# Side-chain replacements in an antibody Fv against a DUF1820 domain-containing protein

The target, a DUF1820 domain-containing protein: MAAKPIYRVVFHQQGEVWELYAREIFQSDLWGFIEIEEFVFQDGSKLVVDPSADKLRHTFDGVTRSYLPINSIVRIDEVEREGPARAVKSEGRIAEFPRAPMPPPKGER

The starting Fv, numbered sequentially along each chain: VH: QVQLQESGPGLVKPSQTLSLTCSFSGFSFNTGVQLIGWIRQPSGKGLEWLAHILNSGLEIYNPSLKSRLTISKDTSKNQVSLKITSVTAADTAVYFCAHQEFGVPGFSYWGQGTLVTVSS VL: DIQMTQSTSSLSASVGDRVTITCRASQSVRKFLNWYQQKPGKAVKLLIYYASTLQSGVPSRFSGSGSGTDYTLTISSLQQEDFATYFCQQNYSIRFTFGQGTKLEIK

Predicted starting complex, target first:
């Protein structure tokens, strides 16, 4: 009986790479898609001065479920707590992607 | 004709790393949405899913093994590999690899399995 | 995680019987529920996927039904070769889980 994990989901969106946090990820009846539910955002008053975090929080305001092509997913990590949502240009000048604590404690790739 | 075949060490000592390879043929693992997964079965017990990797390279792991797992693919060799670190007797099982093809949301093809025993 | 429960671990029946094996999920799996057959010493075989779709090459005496949390596998007229252990599995979550298995024994 464990608490629900938090997933960090990194995916391509319209020339950007987005990083979001959610508690549930499911297969979709739209085959080739996944459904992401229970988005988790940091408190807006504590967000880093980063317009993309605030933009993403507002973009998903009122969204209970999003459908994403699974082939747009770069990686999914189980994390202990949510970080800030992020959107970064995906062109060949991406300096840091992603910066939050990434890998599980063990289980090298 | 789709085929998957597991290969592994047979016997592994406690605390070592268990390495498994799934060699596959009869399909191309580079189109649509496909995955190859690893499932194990201790003697007399049920099936436990361990991890899978999509043709895109996305990796999904069973959290109950807490980062002891690493799955990877080598498309040029038609292989998918699994490593399990810090093994104990609880890791003694038959290990299967299995393929989920696009359009069939289930493991439609399985290997015969390879027995791995963890013993001093 | 989504827990899959097969409440019957072992079941005895005779050739020709109609056999039903049940599987319950701890939450809705929206028909992302598969059935597998395992015979001793043989590779696992997919019978039914997406709750009720019969896999190619599987005899028509096998059928699946259910929705939400409750699913069943039915063998309409049991044959000698159907002696096996049967597992349900959900792949609604990205983290797959199996039921504990139901061993079907022929009287």
């Amino acid at each position: 009986m464990a608490a629900k994990p938090i997933y960090r989901v990194v995916f391509h969106q319209q020339g950007e790479v987005w990083e979001l946090y959610a508690r549930e990820i499911f297969q979709s009846d739209l085959w080739g898609f996944i459904e992401i539910e229970e988005f988790v955002f940091q408190d807006g008053s504590k967000l880093v001065v980063d317009p993309s975090a605030d933009k993403l929080r507002h973009t998903f305001d009122g969204v209970t479920r999003s459908y994403l092509p699974i082939n747009s997913i770069v990686r999914i990590d189980e994390v202990e707590r949510e970080g800030p949502a992020r959107a970064v240009k995906s062109e060949g000048r991406i300096a840091e992607f992603p910066r939050a604590p990434m890998p599980p404690p063990k289980g090298e790739r | 004709q789709v085929q998957l075949q597991e290969s592994g060490p047979g016997l592994v000592k406690p605390s070592q790393t268990l390495s498994l390879t799934c060699s596959f043929s009869g399909f191309s693992f580079n189109t649509g949405v496909q995955l190859i997964g690893w499932i194990r079965q201790p003697s007399g017990k049920g099936l436990e899913w361990l991890a899978h990797i999509l043709n895109s390279g996305l990796e999904i792991y069973n959290p109950s093994l807490k980062s002891r797992l690493t799955i990877s693919k080598d498309t040029s060799k038609n292989q998918v590999s699994l490593k399990i670190t810090s093994v104990t007797a609880a890791d003694t099982a038959v290990y299967f690899c299995a393929h989920q093809e696009f359009g069939v949301p289930g493991f439609s093809y399985w290997g015969q399995g390879t027995l791995v025993t963890v013993s001093s | 995680d989504i827990q899959m429960t097969q409440s019957t671990s072992s079941l005895s029946a005779s050739v020709g019987d109609r056999v039903t094996i049940t599987c319950r999920a701890s939450q809705s799996v929206r028909k992302f529920l598969n059935w597998y057959q395992q015979k001793p010493g043989k590779a696992v075989k997919l019978l039914i996927y997406y709750a009720s779709t019969l896999q190619s090459g599987v005899p028509s005496r096998f059928s699946g039904s259910g929705s939400g949390t409750d699913y069943t596998l039915t063998i309409s007229s049991l044959q000698q070769e159907d002696f096996a252990t049967y597992f349900c599995q959900q792949n609604y979550s990205i983290r797959f889980t199996f039921g504990q298995g139901t061993k079907l024994e022929i009287k």

All structures and binding outcomes described here were predicted by computation, and none was measured in an experiment.

## Step 1: VL Arg30Tyr, Tyr50Trp, Ser93Arg and Ile94Met

Together, VL Arg30Tyr, Tyr50Trp, Ser93Arg and Ile94Met came out far behind the starting design in the prediction. VL Arg30 had formed salt bridges with target Asp29 and Glu35, and VL Tyr50 had hydrogen-bonded to the same aspartate. In CDR-L3, Ser93 and Ile94 had covered target Ile25, Phe26 and Ile76. The variant could not be placed reliably, and the start remained the running best.

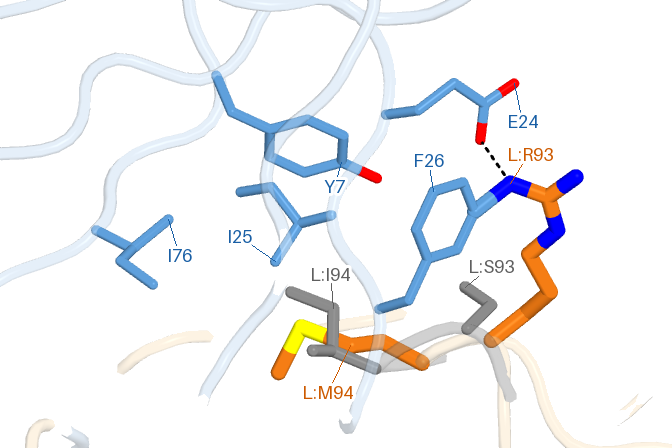
VL Ile94Met and Ser93Arg near target Ile25, Phe26 and Ile76, with old side chains gray, new ones orange and target residues blue. Dashes in these pictures mark polar contacts in a single prediction; some don't hold up in repeat predictions, and the text doesn't count them.

## Step 2: VH Leu54Gln

VH Leu54Gln, in CDR-H2, left predicted binding about the same and was not kept. Leucine had rested against target Ile70, whereas glutamine found no lasting partner. The pose shifted, losing a hydrogen bond to target Asn71 but gaining a salt bridge from VL Arg95 to target Glu24. Such exchanges may have cancelled out.

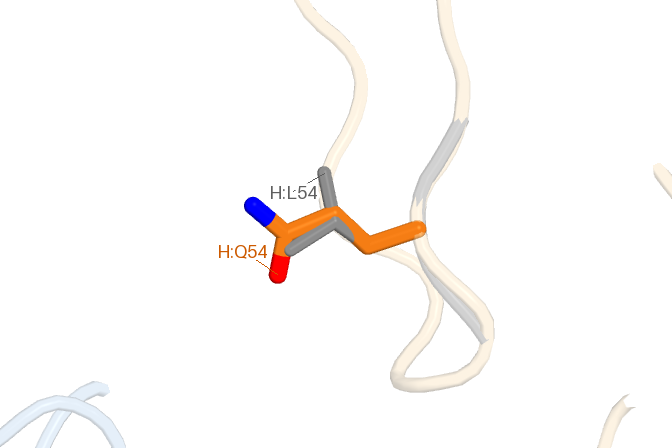
VH Leu54Gln, with the old binder overlaid on the new pose and no target residue near enough to draw.

## Step 3: VH Leu58Val and Ile60Val, VL Phe32Leu and Arg95Lys

Predicted binding was far weaker with VH Leu58Val and Ile60Val plus VL Phe32Leu and Arg95Lys. The original CDR-H2 residues had covered target Ile70, Ile73, Arg75 and Ile76, while VL Phe32 lay along target Gln27 to Asp29 and VL Arg95 hydrogen-bonded to target Tyr7. Smaller side chains may have left gaps, but no dependable complex emerged to show this.

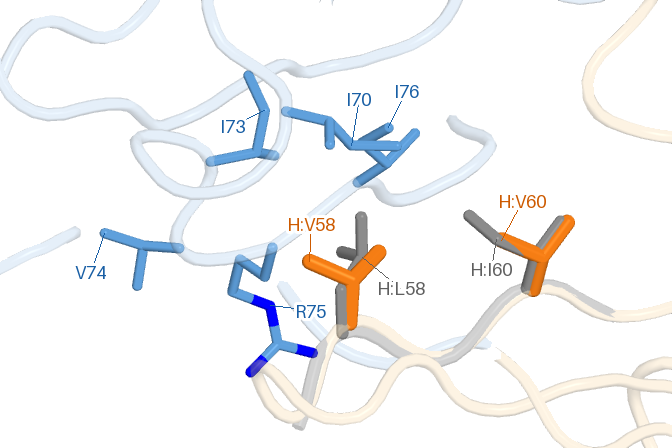
VH Leu58Val and Ile60Val, overlaid on the earlier pose, near target Ile70, Ile73, Arg75 and Ile76.

## Step 4: VL Tyr92Trp

VL Tyr92Trp, in CDR-L3, was expected to reduce affinity greatly. Tyrosine had lain against target Phe26 and Gln27, its backbone hydrogen-bonded to that of the glutamine. With tryptophan the binding geometry became uncertain, perhaps because a residue held so close to the target strand had no room for a larger ring.

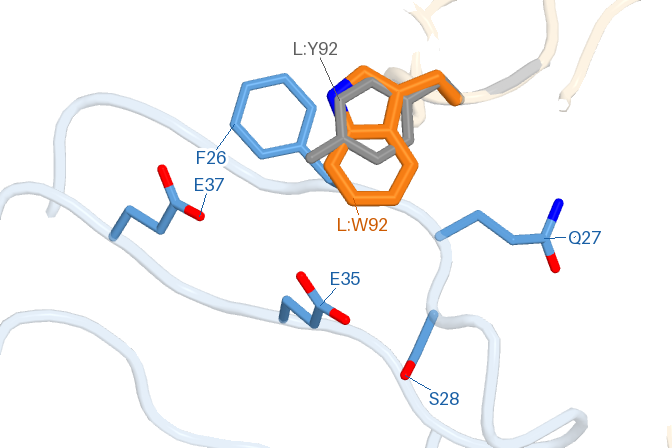
VL Tyr92Trp, overlaid on the earlier pose, beside target Phe26 and Gln27.

## Step 5: VH Gly103Asn

The CDR-H3 replacement VH Gly103Asn came out level in the prediction and was set aside. Glycine had made no steady contact; asparagine hydrogen-bonded to the backbone of target Ser28 and, through its own backbone, to target Gln27. However, the Fv moved and gave up contacts with target Trp31, Asn71 and Ile76, which plausibly offset the gain.

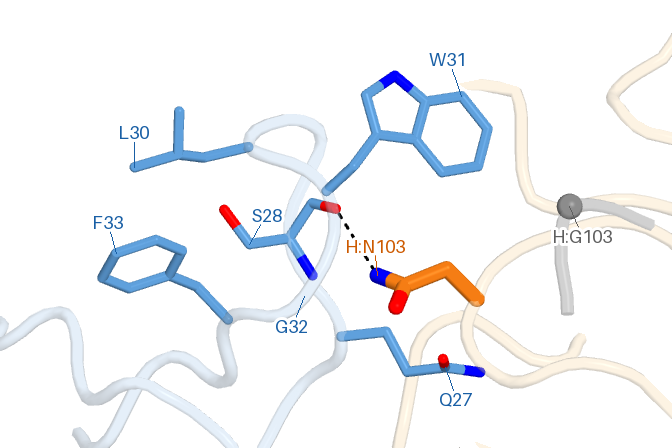
VH Gly103Asn near target Gln27, Ser28 and Trp31, with the old binder overlaid on the new pose.

## Step 6: VH Glu59Tyr, VL Arg30Gly, Phe32Tyr and Tyr50Trp

Combining VH Glu59Tyr with VL Arg30Gly, Phe32Tyr and Tyr50Trp made predicted binding much weaker. VH Glu59 had only grazed target Ile76, but the original VL residues had all converged on target Asp29. Glycine could not replace arginine's charge, and both aromatic side chains grew. Without a trustworthy pose, the cause remained open.

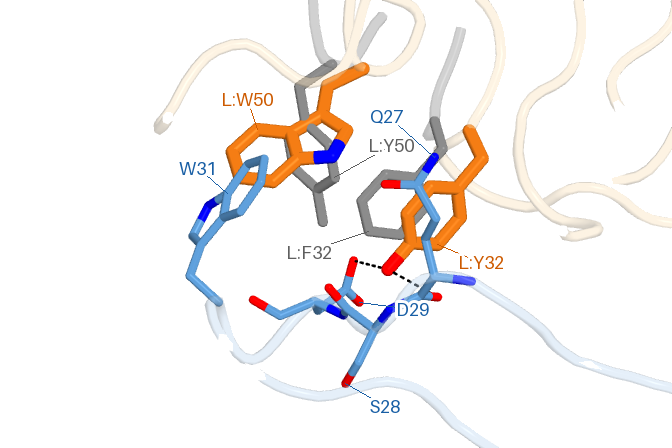
VL Phe32Tyr and Tyr50Trp near target Gln27, Ser28, Asp29 and Trp31.

## Step 7: VL Ile94Leu

VL Ile94Leu came out behind the running best in the prediction. This CDR-L3 isoleucine had touched target Ile25 and Ile76 and shared a backbone hydrogen bond with the former. Leucine met target Ile25 and Ile34 without that bond, and VH Ile60 also lost hold of target Ile76. Since the isomers are similarly hydrophobic, side-chain shape probably made the difference.

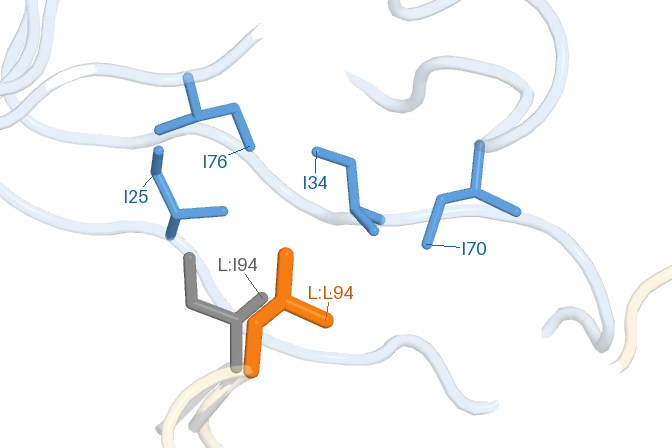
VL Ile94Leu among target Ile25, Ile34 and Ile76, with the old binder overlaid on the new pose.

## Step 8: VL Phe32Tyr

On its own, VL Phe32Tyr was expected to reduce affinity sharply. The CDR-L1 phenylalanine had fitted against target Gln27, Ser28 and Asp29, whereas the tyrosine variant had no well-defined placement. The added hydroxyl may have lacked room at the ring's tip. This replacement could by itself have accounted for the loss in step 6.

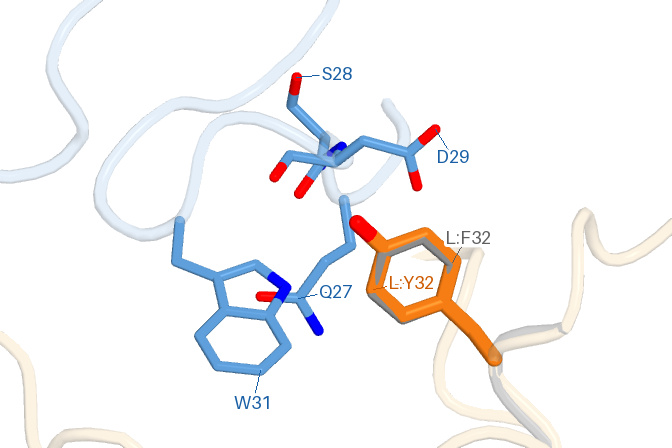
VL Phe32Tyr, overlaid on the earlier pose, beside target Gln27, Ser28 and Asp29.

## Step 9: VH Tyr61Met

Predicted binding was essentially unchanged by VH Tyr61Met. Neither side chain at this CDR-H2 position engaged the target steadily, which probably explained the indifference. The starting design was still the running best.

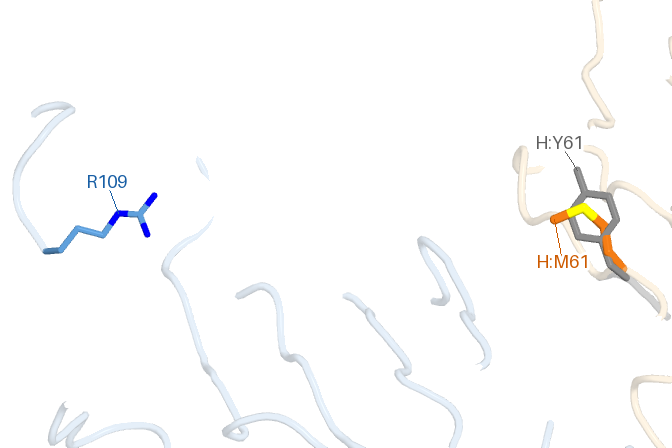
VH Tyr61Met, shown with target Arg109.

## Step 10: VH Leu54Tyr

VH Leu54Tyr came out far ahead in the prediction and became the running best. Tyrosine preserved leucine's contact with target Ile70 and added a hydrogen bond to target Gln27. As the pose adjusted, VH Val33 reached target Gly32, and VL Asn91 lost its backbone hydrogen bond to target Gln27. The likely advantage was a nonpolar ring with a far-reaching polar tip, a combination that neither leucine nor glutamine offered.

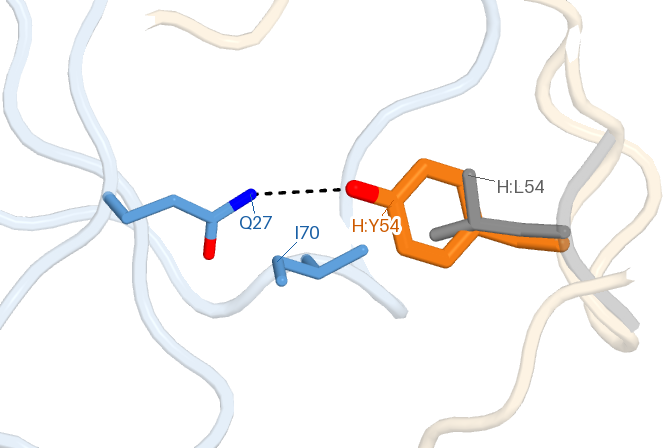
VH Leu54Tyr with target Gln27 and Ile70.

## Step 11: VH Pro105Val, VL Gln27Met, Arg30Tyr and Arg95Asn

Against the new running best, VH Pro105Val with VL Gln27Met, Arg30Tyr and Arg95Asn gave far weaker predicted binding. Valine only brushed target Trp31, where proline had sat closely, and the arginines' salt bridges to target Glu35 and Glu78 disappeared. VL Asn95 still hydrogen-bonded to target Tyr7 and VL Met27 reached target Phe26, apparently too little compensation in a shifted pose.

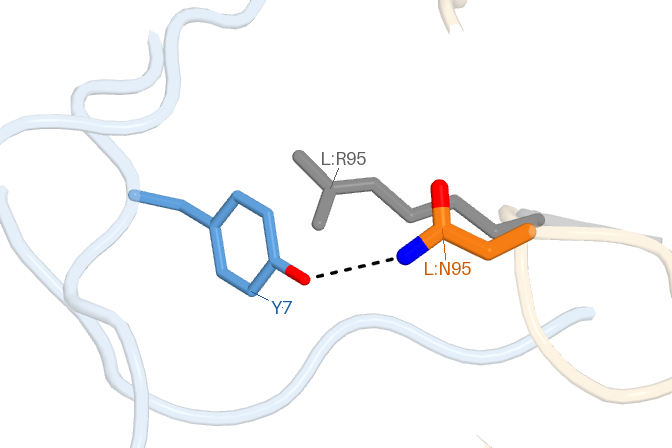
VL Arg95Asn beside target Tyr7, with the old binder overlaid on the new pose.

## Step 12: VH Tyr54Glu, VL Phe32His, Tyr92Leu and Arg95Tyr

VH Tyr54Glu, joined by VL Phe32His, Tyr92Leu and Arg95Tyr, was expected to reduce affinity. Glutamate lacked tyrosine's hydrogen bond to target Gln27 and scarcely reached target Ile70. The VL positions stayed engaged: His32 hydrogen-bonded to target Asp29, Leu92 retained the backbone bond with target Gln27, and Tyr95 lay against target Tyr7 and Glu78. The contacts thus pointed toward the VH replacement, although it was not tested alone.

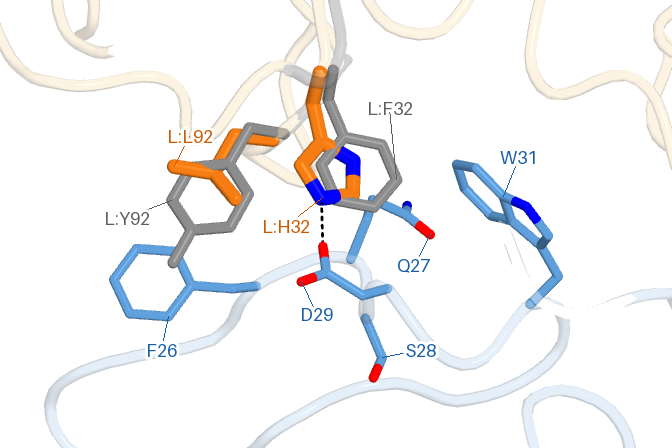
VL Phe32His and Tyr92Leu near target Phe26, Gln27 and Asp29, with the old binder overlaid on the new pose.

## Step 13: VH Pro105Arg, VL Phe32Leu, Ser93His and Ile94Leu

The prediction put VH Pro105Arg with VL Phe32Leu, Ser93His and Ile94Leu behind the running best. Arginine added hydrogen bonds to the backbone of target Ser28 and Asp29, and histidine settled against target Phe26. Yet VL Leu32 touched only target Gln27, and VL Tyr50 lost its bond to target Asp29. That thinner coverage may have contributed, as may VL Ile94Leu, already unfavorable alone.

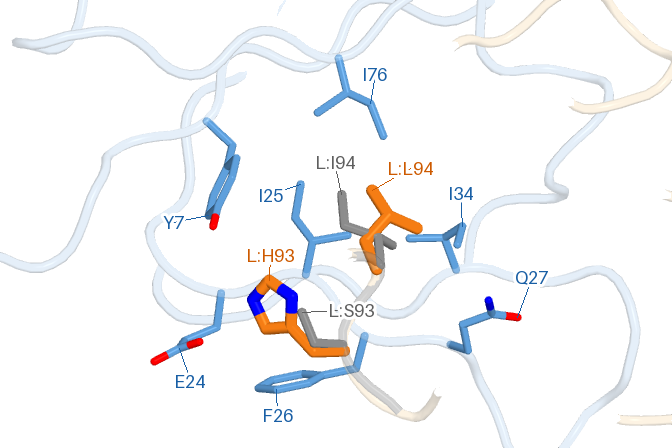
VL Ile94Leu and Ser93His near target Ile25, Phe26, Ile34 and Ile76.

## Step 14: VH Leu58Phe

VH Leu58Phe made no clear difference to predicted affinity and was not retained. Despite a shift in pose, phenylalanine covered target Ile73, Arg75 and Ile76 just as leucine had. This largely nonpolar surface seemed to accept the extra bulk without rewarding it.

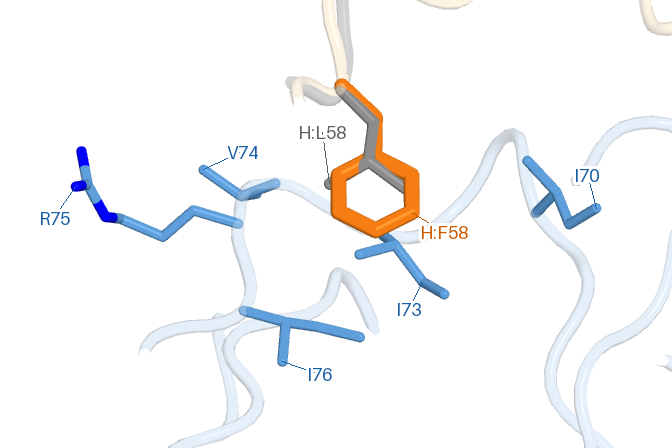
VH Leu58Phe near target Ile73, Arg75 and Ile76, with the old binder overlaid on the new pose.

## Step 15: VL Arg30Gln

With VL Arg30Gln, predicted binding stayed about level, and the running best stood. The CDR-L1 arginine had paired with target Glu35 but also sat near the like charge of target Arg65. Glutamine made no persistent contact in the shifted pose, so removing attraction and repulsion together may have cost little.

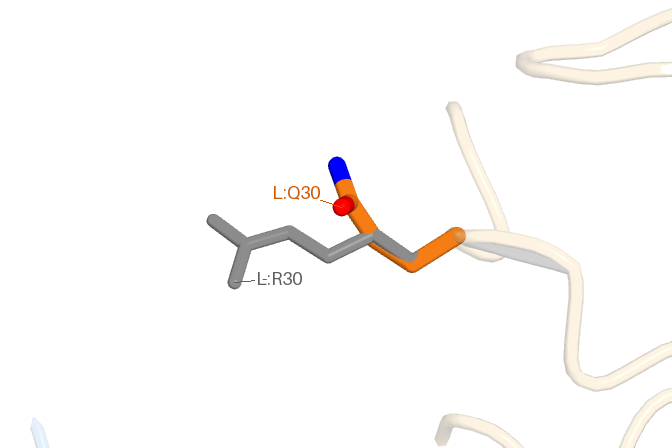
VL Arg30Gln, with the old binder overlaid on the new pose and no target residue within drawing range.

## Step 16: VH Phe102Asp

VH Phe102Asp was expected to enhance affinity and was carried forward alongside VH Tyr54. The CDR-H3 phenylalanine had lacked a steady partner. Aspartate hydrogen-bonded to target Trp31, which also gained contact with VH Val33. A carboxylate is a good acceptor for an indole NH, a plausible basis for the improvement.

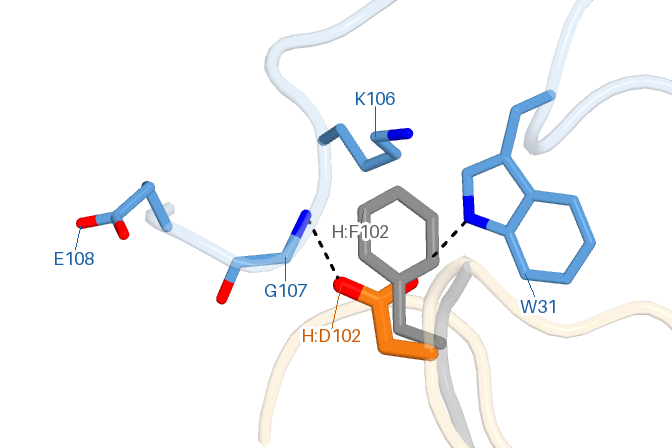
VH Phe102Asp with target Trp31, Lys106, Gly107 and Glu108.

## Step 17: VL Arg30Lys

VL Arg30Lys roughly tied with the running best in the prediction and was not adopted. Lysine lost arginine's salt bridges to target Asp29 and Glu35 while staying near target Arg65. The contacts did not explain the tie, though together with step 15 it suggested that these bridges contributed little.

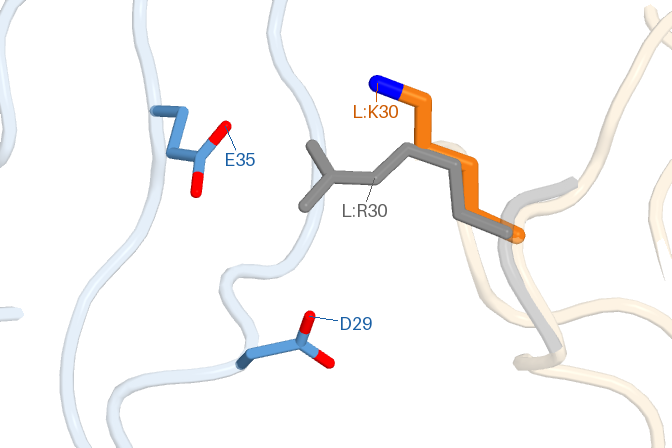
VL Arg30Lys with target Asp29 and Glu35.

## Step 18: VH Asp102Glu, VL Phe32His, Tyr92Leu and Arg95Tyr

Predicted binding was stronger with VH Asp102Glu plus VL Phe32His, Tyr92Leu and Arg95Tyr, and all were kept. The longer glutamate maintained the hydrogen bond to target Trp31 and also leaned against it. VL His32 turned phenylalanine's contact with target Asp29 into a hydrogen bond, while VL Leu92 preserved tyrosine's contacts. VL Tyr95 traded a salt bridge with target Glu78 for a hydrogen bond, and lay against both that residue and target Tyr7.

Elsewhere, framework VH Lys66 gained a salt bridge to target Asp77, while some packing against target Ile25 and Ile76 was lost. No single replacement could be credited. The same VL trio had appeared in step 12, which strengthened the suspicion against VH Tyr54Glu, although VH position 102 also differed.

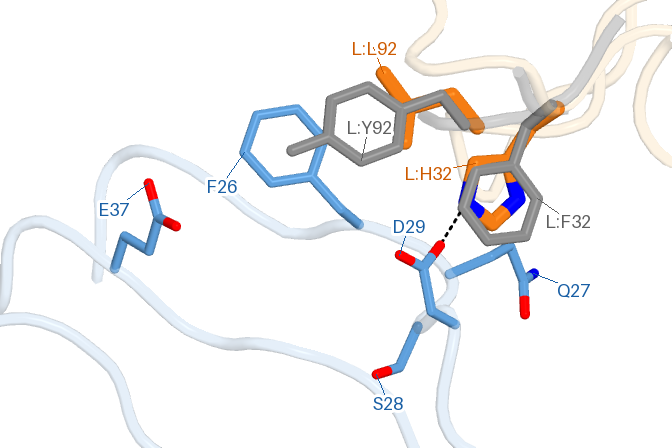
VL Phe32His and Tyr92Leu near target Phe26, Gln27, Ser28 and Asp29.

## The resulting design and what the predictions favored

The overall best design came from step 18 and was far ahead of the start in the prediction. It carried VH Leu54Tyr and Phe102Glu with VL Phe32His, Tyr92Leu and Arg95Tyr.

Its sequence: VH: QVQLQESGPGLVKPSQTLSLTCSFSGFSFNTGVQLIGWIRQPSGKGLEWLAHIYNSGLEIYNPSLKSRLTISKDTSKNQVSLKITSVTAADTAVYFCAHQEEGVPGFSYWGQGTLVTVSS VL: DIQMTQSTSSLSASVGDRVTITCRASQSVRKHLNWYQQKPGKAVKLLIYYASTLQSGVPSRFSGSGSGTDYTLTISSLQQEDFATYFCQQNLSIYFTFGQGTKLEIK

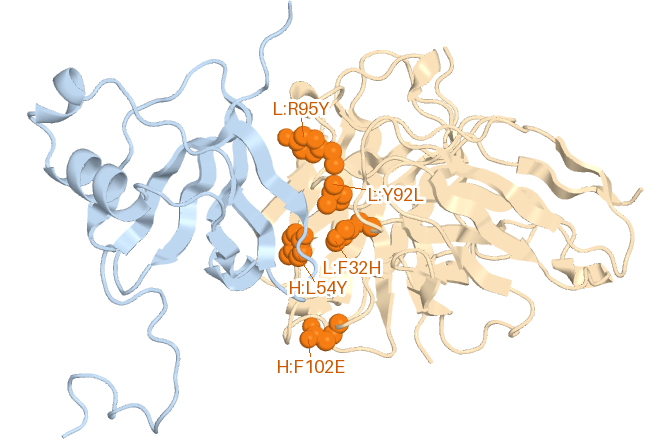
The whole final complex, with the target pale blue, the binder pale orange and side chains that differ from the start as orange spheres.

In VH, the predictions most clearly favored tyrosine at position 54, against target Ile70, although its hydrogen bond to target Gln27 did not persist in the final model. They also favored an acidic hydrogen-bond acceptor at VH 102, facing target Trp31. At VH 58, leucine and phenylalanine served about equally against target Ile73 and Arg75.

In VL, the predictions favored isoleucine over leucine at position 94, beside target Ile76. As a group, and in company with VH Glu102, they favored a compact polar ring at VL 32 for target Asp29, leucine at VL 92 with its backbone paired to target Gln27, and tyrosine at VL 95 for target Tyr7 and Glu78. VL 30 and VH 61 and 103 were indifferent to the single replacements tried.

The changes most clearly disfavored were enlarged aromatics along target Phe26 to Asp29, namely tyrosine at VL 32 and tryptophan at VL 92. Along that stretch, predicted affinity seemed to depend on a close fit that left little room for added bulk.